Nanobody designs against Immunity protein 50 from Flavobacterium

Target, Immunity protein 50 (the sequence may be one domain of it): MTFNNLKVEKIELFDSNEGEITFTNQNGKQIEAFFWGEKFEIEKRYLVEFSSLDYPLDWSVIFSENKQNLKSLIPENRLCSYLAYGQIKSINPTIVDFGDIVMEINLPTNDEKVIGEYIYWKIDRLDILNIKSCT
Starting nanobody: QVQLQESGGGLVQPGGSLRLSCAASGRTLSDYFASWFRQAPGKEREFVAVALNKKSITFYADSVQGRFTVSRDDAKNTVYLQMNSLKPEDTAVYYCAIQPATPGSSTEFYWGQGTQVTVSA

Structure prediction before any mutation:
Amino acid sequence: MTFNNLKVEKIELFDSNEGEITFTNQNGKQIEAFFWGEKFEIEKRYLVEFSSLDYPLDWSVIFSENKQNLKSLIPENRLCSYLAYGQIKSINPTIVDFGDIVMEINLPTNDEKVIGEYIYWKIDRLDILNIKSCT
Amino acid sequence: QVQLQESGGGLVQPGGSLRLSCAASGRTLSDYFASWFRQAPGKEREFVAVALNKKSITFYADSVQGRFTVSRDDAKNTVYLQMNSLKPEDTAVYYCAIQPATPGSSTEFYWGQGTQVTVSA
């Protein structure tokens, strides 16, 4: 489980149950994610676990595009879509530190040599997987 | 021009082992990621394993994890697939493939001709 401590800044509904939520992290960076059915209160803090719809990538893109060893999410024009630059922190499951968030990705491996490698990941849509209220 | 030649396929009993080799020519393997794919009769070609050129980091399909080991010997310009605890569902044509480690304008694979692996009692 990979929870991020985030404050809800804005909620935009597309219909009665789904929409876009904007969080602010502890460094002031905004993160937009797609939600479906979750209930949030503006200005309240949550522990948020993300998942993603991913764009398929070749191995060479994953392991060679992050040439500057970045940790950031770069928003694209599509809903909650990102060019994601990060560092693998652990495996089983594969957890990546993207700077703005920490998230599990679908890159399973038992080769611990991958820990510490910088990667590129393309997030087609950032989704909320789990939430908990901060208390 | 890149050429890949697989070898080491054959008939083996369940529980047995085989080692596949893929000799590359025309290019220095050290600039490439090296992969194995397989295609069973009536099925689409599927990923089996990859060895990155960096630190020989490896990834495996779930179905072969713990049984297969990919390795590379860049001095011999050769990539290997050690297959242990073979099962009938491993029966397929196995293909060696490489792709440039540093993407340019293309990320296409270069493919070998394939070698048959048959696991049968």

All structures and binding outcomes on this page were computed from models and predicted interfaces; none has been measured. Residues are numbered sequentially along each chain shown.

The first design carried F59Y, in CDR2 of the nanobody. Due to F59Y, the interaction was predicted to be badly undermined, and the starting sequence stayed the incumbent. In the starting model, the binder's F59 lay against W59 and F63 on a target helix and against L107 and T109 in a nearby loop. No reliable placement was predicted for Y59, so its new contacts are unknown. Tyrosine keeps the aromatic ring but adds a polar hydroxyl, which probably suited these largely apolar surroundings less well.

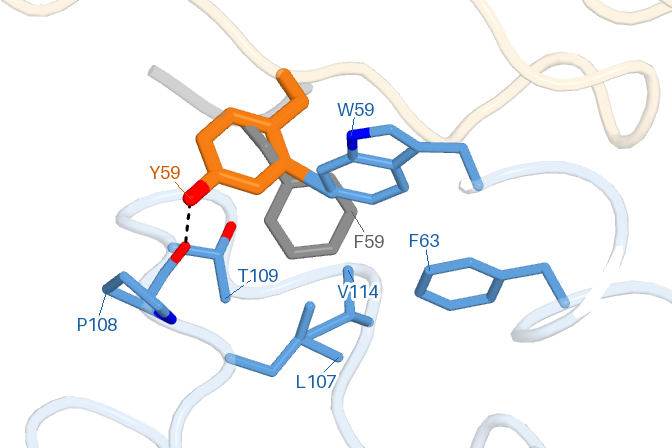
Close-up of F59Y, with the old side chain in gray, the new one in orange and target residues W59, F63, L107, P108, T109 and V114 in blue. Here and below, any dashes link polar atoms that lie close in one sampled model; the text counts only contacts that most of the models share.

The next design combined F33Y in CDR1 with V50N in CDR2. With F33Y and V50N in place, predicted binding to the target was far weaker than for the incumbent, which was kept. The binder's F33 had packed against the target's W59, S60 and F63, and V50 had also rested on W59. The model gave no dependable position for either replacement. Both mutations brought polarity to a surface rich in aromatic side chains, a likely handicap, but this design cannot show which one did the harm.

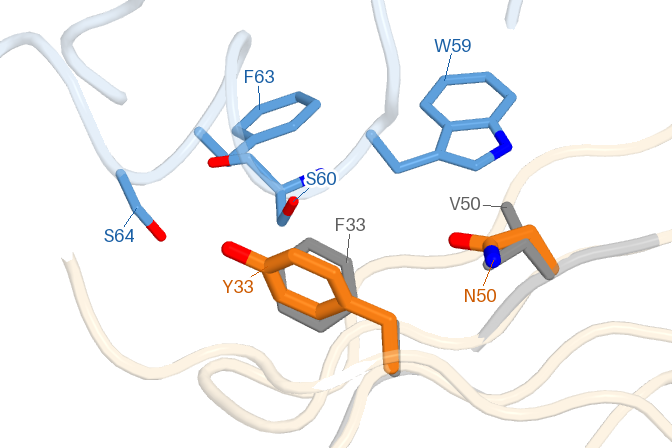
Close-up of F33Y and V50N, with the variant laid onto the earlier design's pose and target residues W59, S60, F63 and S64 shown.

L52I came next, again in CDR2. If L52I was made, the binder was expected to bind the target much worse, so the mutation was dropped. The binder's L52 had packed on F63 of the target helix. Isoleucine is just as greasy and has the same number of atoms, so neither polarity nor bulk accounts for the result. The two side chains branch at different points, and a difference in shape may matter here, but I52 was not placed with confidence and the contacts do not settle the question.

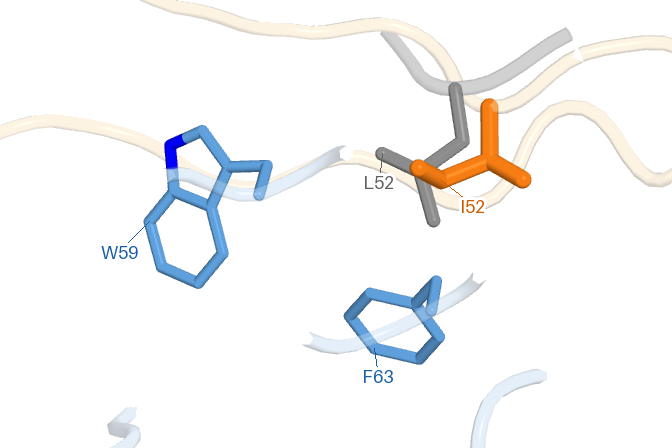
Close-up of L52I beside target residues W59 and F63.

The design after that returned to CDR1 with F33D. It was binding to the target that was assessed for the F33D variant, and the variant was predicted to bind less strongly than the incumbent, which remained in use. F33 had offered an aromatic face to the target's W59, S60 and F63. Aspartate is smaller and negatively charged, and cannot replace that greasy contact. This probably explains the loss, although the model did not fix where D33 would sit.

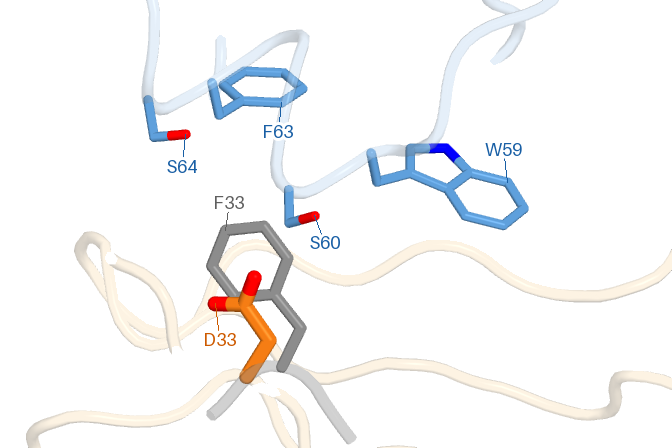
Close-up of F33D, with target residues W59, S60, F63 and S64 shown.

S56G changed a CDR2 residue at the edge of the contact area. Due to S56G, the interaction was predicted to be reinforced, and the mutation was carried forward. S56 had made only slight contact with the target's D111 and K113, and G56 did the same. The one recorded gain was next door, where the binder's K55, already in a salt bridge with the target's E117, now also packed against it. Glycine is smaller and more flexible than serine, which may have let the loop settle, but the contacts explain the improvement only in part.

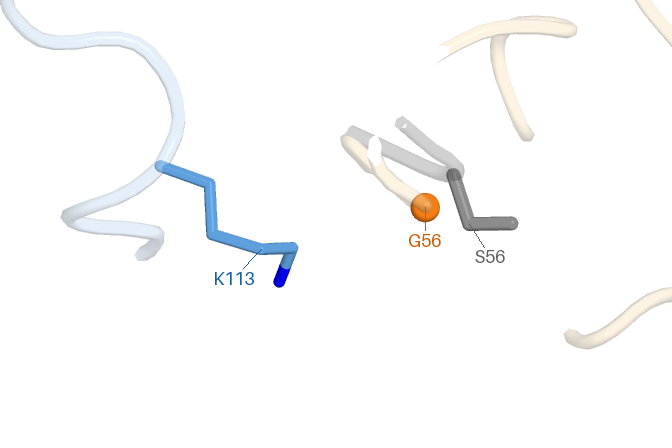
Close-up of S56G, with target residue K113 shown.

The following design paired two CDR3 mutations, Q99E and S105N. With Q99E and S105N in place, binding to the target was predicted to be stronger than for the incumbent, and both were kept. Q99 had only brushed the target's D58, W59 and S60. E99 packed on S60 and hydrogen-bonded to both its side chain and its backbone, though it also brought a negative charge close to that of D58. Neither S105 nor N105 held a steady contact with the target, while the binder's F59 gained packing on V114. The new bonds to S60 are a plausible source of the gain, but the two mutations were not tested apart.

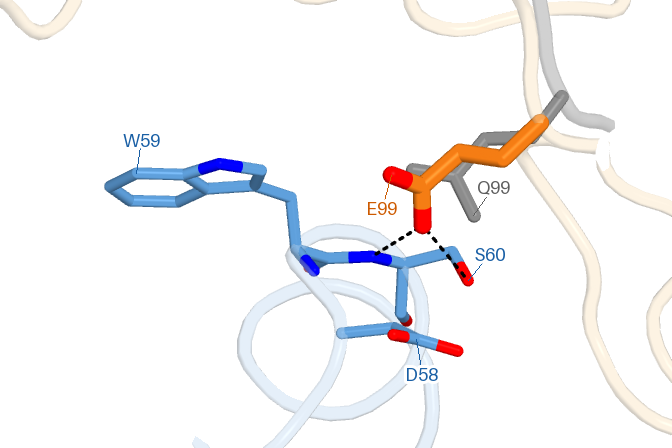
Close-up of Q99E, with target residues D58, W59 and S60 shown.

F33P put proline at the CDR1 position already tried with other residues. If F33P was made, the binder was expected to bind the target far worse, and the incumbent stood. The binder's F33 was still packed on the target's W59, S60 and F63. Proline has no aromatic ring and is smaller, so it probably could not cover the same surface. It also restricts the backbone, which may have added to the trouble. P33 had no trustworthy modelled position.

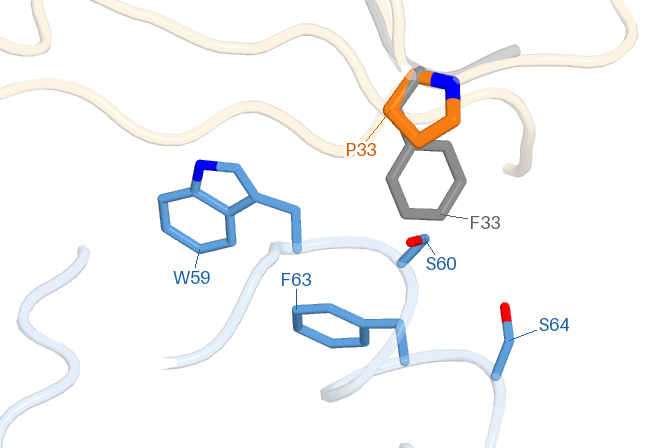
Close-up of F33P, with the variant laid onto the earlier design's pose and target residues W59, S60, F63 and S64 shown.

The next design joined I57D in CDR2 to E99T in CDR3. It was binding to the target that was assessed for the I57D and E99T variant, and the variant was predicted to bind much less strongly than the incumbent, so neither mutation was kept. I57 had packed on the target's K113, V114 and E117, while E99 had held S60 through its two hydrogen bonds. Aspartate replaces a greasy side chain with a charged one, and threonine is shorter than glutamate and uncharged. Either change could have hurt, and the shared result does not divide the blame. Neither new side chain was confidently placed.

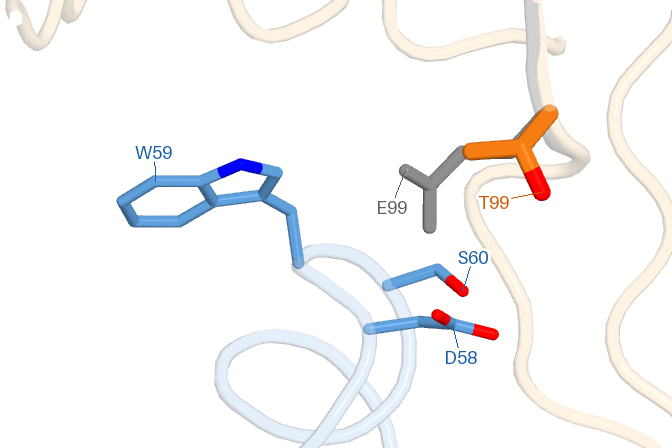
Close-up of E99T, with the variant laid onto the earlier design's pose and target residues D58, W59 and S60 shown.

D31R in CDR1 and K55G in CDR2 were then tried together. Due to D31R and K55G, the interaction was predicted to be severely undermined, and the incumbent was unchanged. D31 had no steady contact with the target. K55, by contrast, packed on the target's E117 and paired with its negative charge. Glycine has no side chain with which to do either, so the loss of K55 is a reasonable suspect, but this design alone cannot clear D31R. The model was unsure of both new residues.

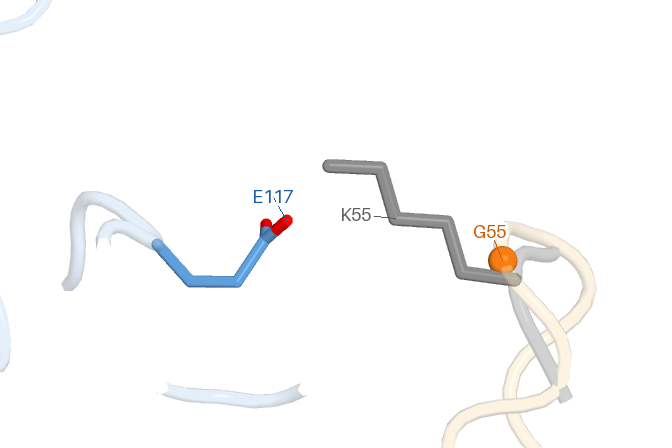
Close-up of K55G from the design that also carried D31R, with target residue E117 shown.

Two neighbors in CDR2 changed in the next design, K55P and G56Y. With K55P and G56Y in place, predicted binding to the target was far weaker than for the incumbent, and both were discarded. K55 had its salt bridge with the target's E117, and the backbone of G56 hydrogen-bonded to K113. Proline removes the positive charge, while tyrosine puts a large side chain where there had been none. Either could plausibly disturb this edge, but their effects cannot be separated, and neither residue had a clear modelled position.

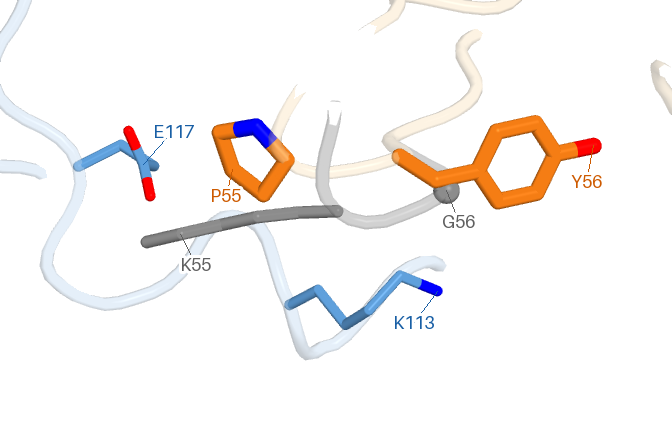
Close-up of K55P and G56Y, with target residues K113 and E117 shown.

P100E placed a second glutamate beside E99 in CDR3. If P100E was made, the binder was expected to bind the target better, and the mutation was carried forward. The backbone of P100 had hydrogen-bonded to the target's S60, whereas E100 only grazed that residue. The gains lay elsewhere in the binder: the backbone of A101 switched its hydrogen bond from S64 to S60, A101 also packed on S60, and the side chain of K54 hydrogen-bonded to the backbone of F63. P103 lost its packing on S60. E99 was no longer close to the like charge of D58, and relief from that repulsion may have helped.

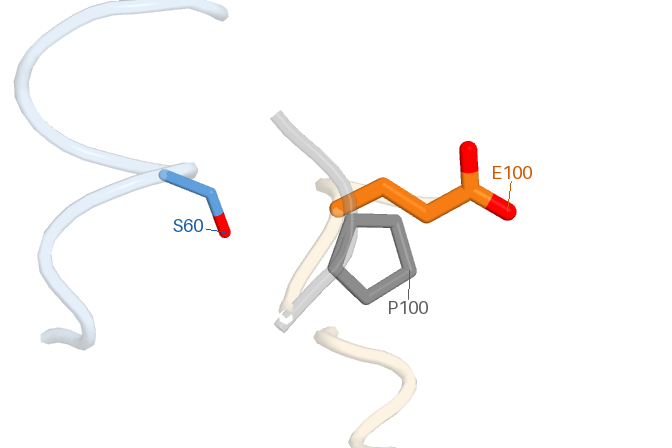
Close-up of P100E, with target residue S60 shown.

K55G was now tried by itself. It was binding to the target that was assessed for the K55G variant, and the variant was predicted to bind far less strongly than the incumbent, which was retained. K55 still packed on the target's E117 and formed a salt bridge with it. With no side chain at this position, both contacts would go, which probably accounts for much of the loss. Here K55G had no partner mutation to share the blame, although G55 itself was not reliably placed.

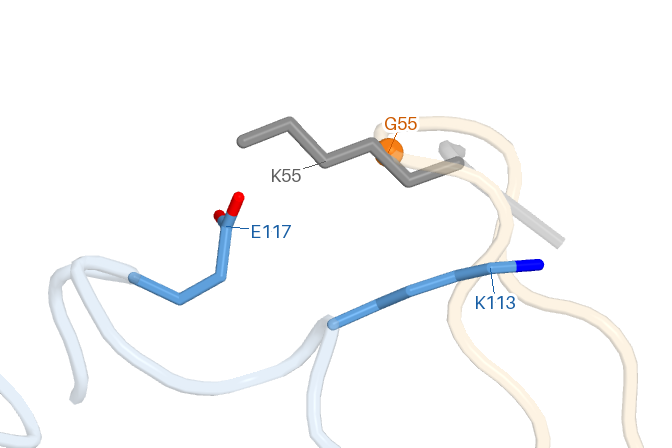
Close-up of K55G as a single mutation, with target residues K113 and E117 shown.

K55W tested a large aromatic side chain at the same CDR2 position. Due to K55W, the interaction was predicted to be strongly undermined, and lysine stayed. The binder's K55 had met the target's E117 through both packing and opposite charge. Tryptophan offers plenty of surface but no positive charge, so bulk alone probably could not replace the salt bridge. The model gave no firm position for W55, leaving open whether its size also caused a clash.

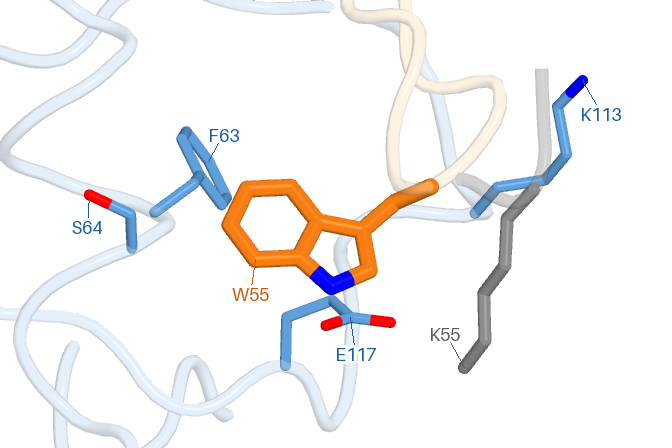
Close-up of K55W, with target residues F63, S64, K113 and E117 shown.

I57V made a small cut in CDR2. With I57V in place, binding to the target was predicted to be much weaker than for the incumbent, and isoleucine was restored. I57 had packed on the target's K113, V114 and E117. Valine is just as apolar in character but one carbon smaller, so it may have filled this contact less completely. That is a modest change for so large a predicted loss, and with V57 not confidently placed, the contacts do not fully explain it.

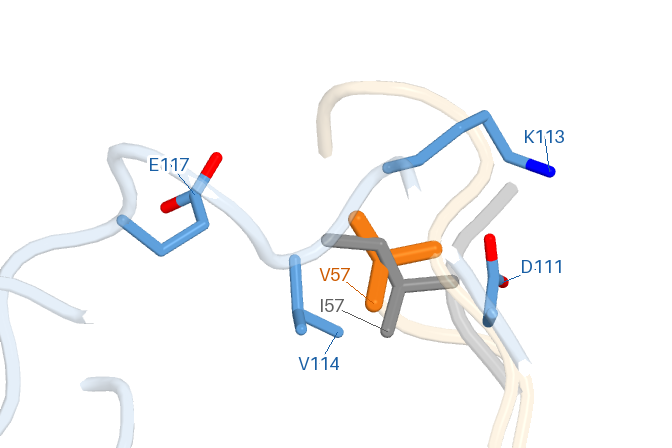
Close-up of I57V, with target residues D111, K113, V114 and E117 shown.

The next design made two CDR2 mutations, G56K and F59L. If G56K and F59L were made, the binder was expected to bind the target far worse, and the incumbent was kept. G56 had only light contact with the target's D111 and K113, while F59 packed on W59, F63, L107, T109 and V114. Lysine brings a positive charge near that of K113, and leucine gives up the aromatic ring and some bulk. Both are plausible faults, but the design does not separate them, and neither replacement was placed with certainty.

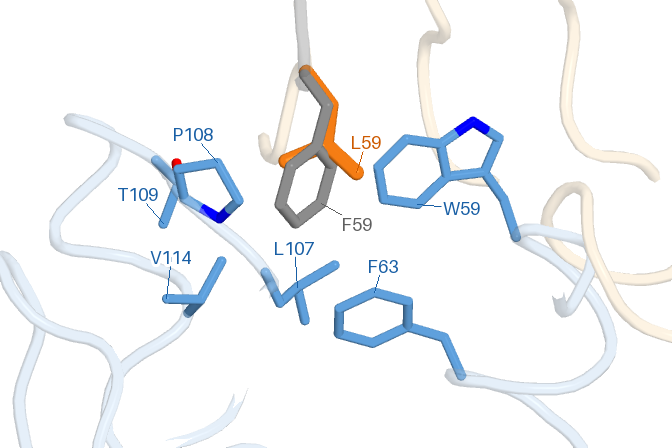
Close-up of F59L, with the variant laid onto the earlier design's pose and target residues W59, F63, L107, P108, T109 and V114 shown.

F33L gave CDR1 a greasy side chain without a ring. It was binding to the target that was assessed for the F33L variant, and the variant was predicted to bind less strongly than the incumbent, so phenylalanine stayed. This replacement was confidently placed. L33 still packed on the target's W59 and S60 but lost F63, and the binder's K54 lost its hydrogen bond to the backbone of F63. Leucine is smaller and not aromatic, so it probably covered the helix less fully.

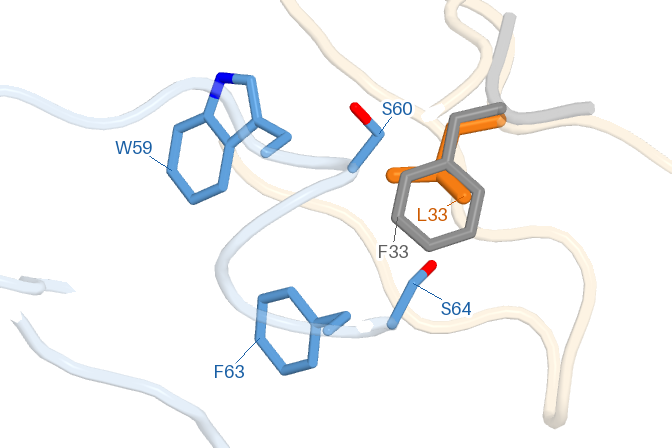
Close-up of F33L, with target residues W59, S60, F63 and S64 shown.

N105F and T107A then changed CDR3 together. Due to N105F and T107A, the interaction was predicted to be reinforced, and both mutations were carried forward. By this stage N105 packed on the target's E65 and Y120 and hydrogen-bonded to Y120. F105 gave up that bond but packed on E65, L83 and Y120. T107 had both packed on D58 and hydrogen-bonded to it; A107 kept only the packing. The binder's A101 also lost contact with V61. The wider greasy and aromatic contact of F105 may have outweighed these losses, though the pair was not split.

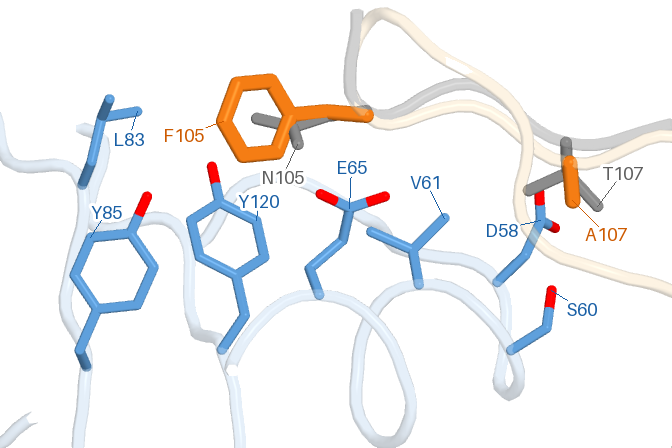
Close-up of N105F and T107A, with target residues D58, S60, V61, E65, L83, Y85 and Y120 shown.

E99D shortened the acidic side chain in CDR3. With E99D in place, binding to the target was predicted to be far weaker than for the incumbent, and glutamate was kept. E99 had packed on the target's W59 and S60 and hydrogen-bonded to both the side chain and the backbone of S60. Aspartate has the same charge but is one carbon shorter, so it probably could not keep all of these contacts. D99 had no dependable modelled position to confirm this.

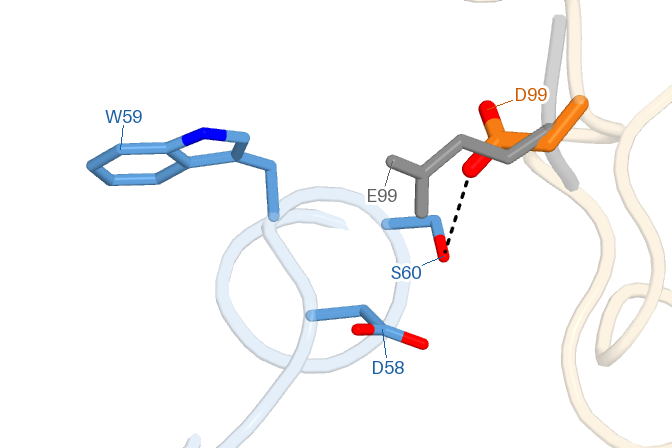
Close-up of E99D, with target residues D58, W59 and S60 shown.

The best design overall was therefore the incumbent that E99D failed to displace. It carries S56G, Q99E, P100E, N105F and T107A, and was predicted to bind far better than the starting nanobody.

Final nanobody: QVQLQESGGGLVQPGGSLRLSCAASGRTLSDYFASWFRQAPGKEREFVAVALNKKGITFYADSVQGRFTVSRDDAKNTVYLQMNSLKPEDTAVYYCAIEEATPGFSAEFYWGQGTQVTVSA

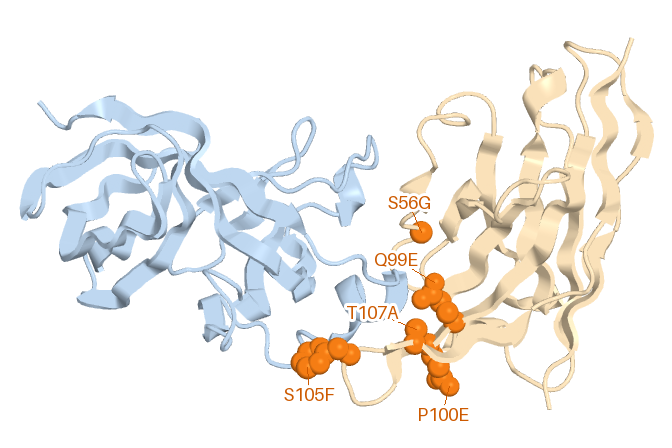
The whole final complex, with the target in pale blue, the binder in pale orange and the side chains that differ from the start as orange spheres.

Taken together, the predictions favor a binder that covers the target's W59 and F63 with well-fitted greasy side chains. At position 33 they favor phenylalanine: leucine, aspartate and proline each fell short alone, and tyrosine did so alongside V50N. At position 59 phenylalanine is again preferred, since tyrosine failed alone and leucine failed together with G56K. L52, on F63, should stay leucine, because even isoleucine was predicted to be much worse.

The edge around the target's E117 calls for a positive charge. K55 should be kept: glycine and tryptophan each failed alone, and proline failed beside G56Y. I57, which packs on K113, V114 and E117, is best left as isoleucine; valine failed alone, and aspartate failed with E99T. Glycine was favored over serine at position 56, and the two larger replacements failed only in company with other mutations, so the case against them is suggestive.

In CDR3, the target's S60 favors a side chain that can both reach it and hydrogen-bond. Glutamate at position 99 fits that need, and shortening it to aspartate was predicted to be costly. P100E also helped, mainly alongside changes in neighboring contacts. Near E65, L83 and Y120, a large aromatic side chain at position 105 looks promising, but F105 was tested only with T107A. What to avoid is polarity or lost bulk where the binder meets W59 and F63, loss of the positive charge facing E117, and a shorter side chain at position 99.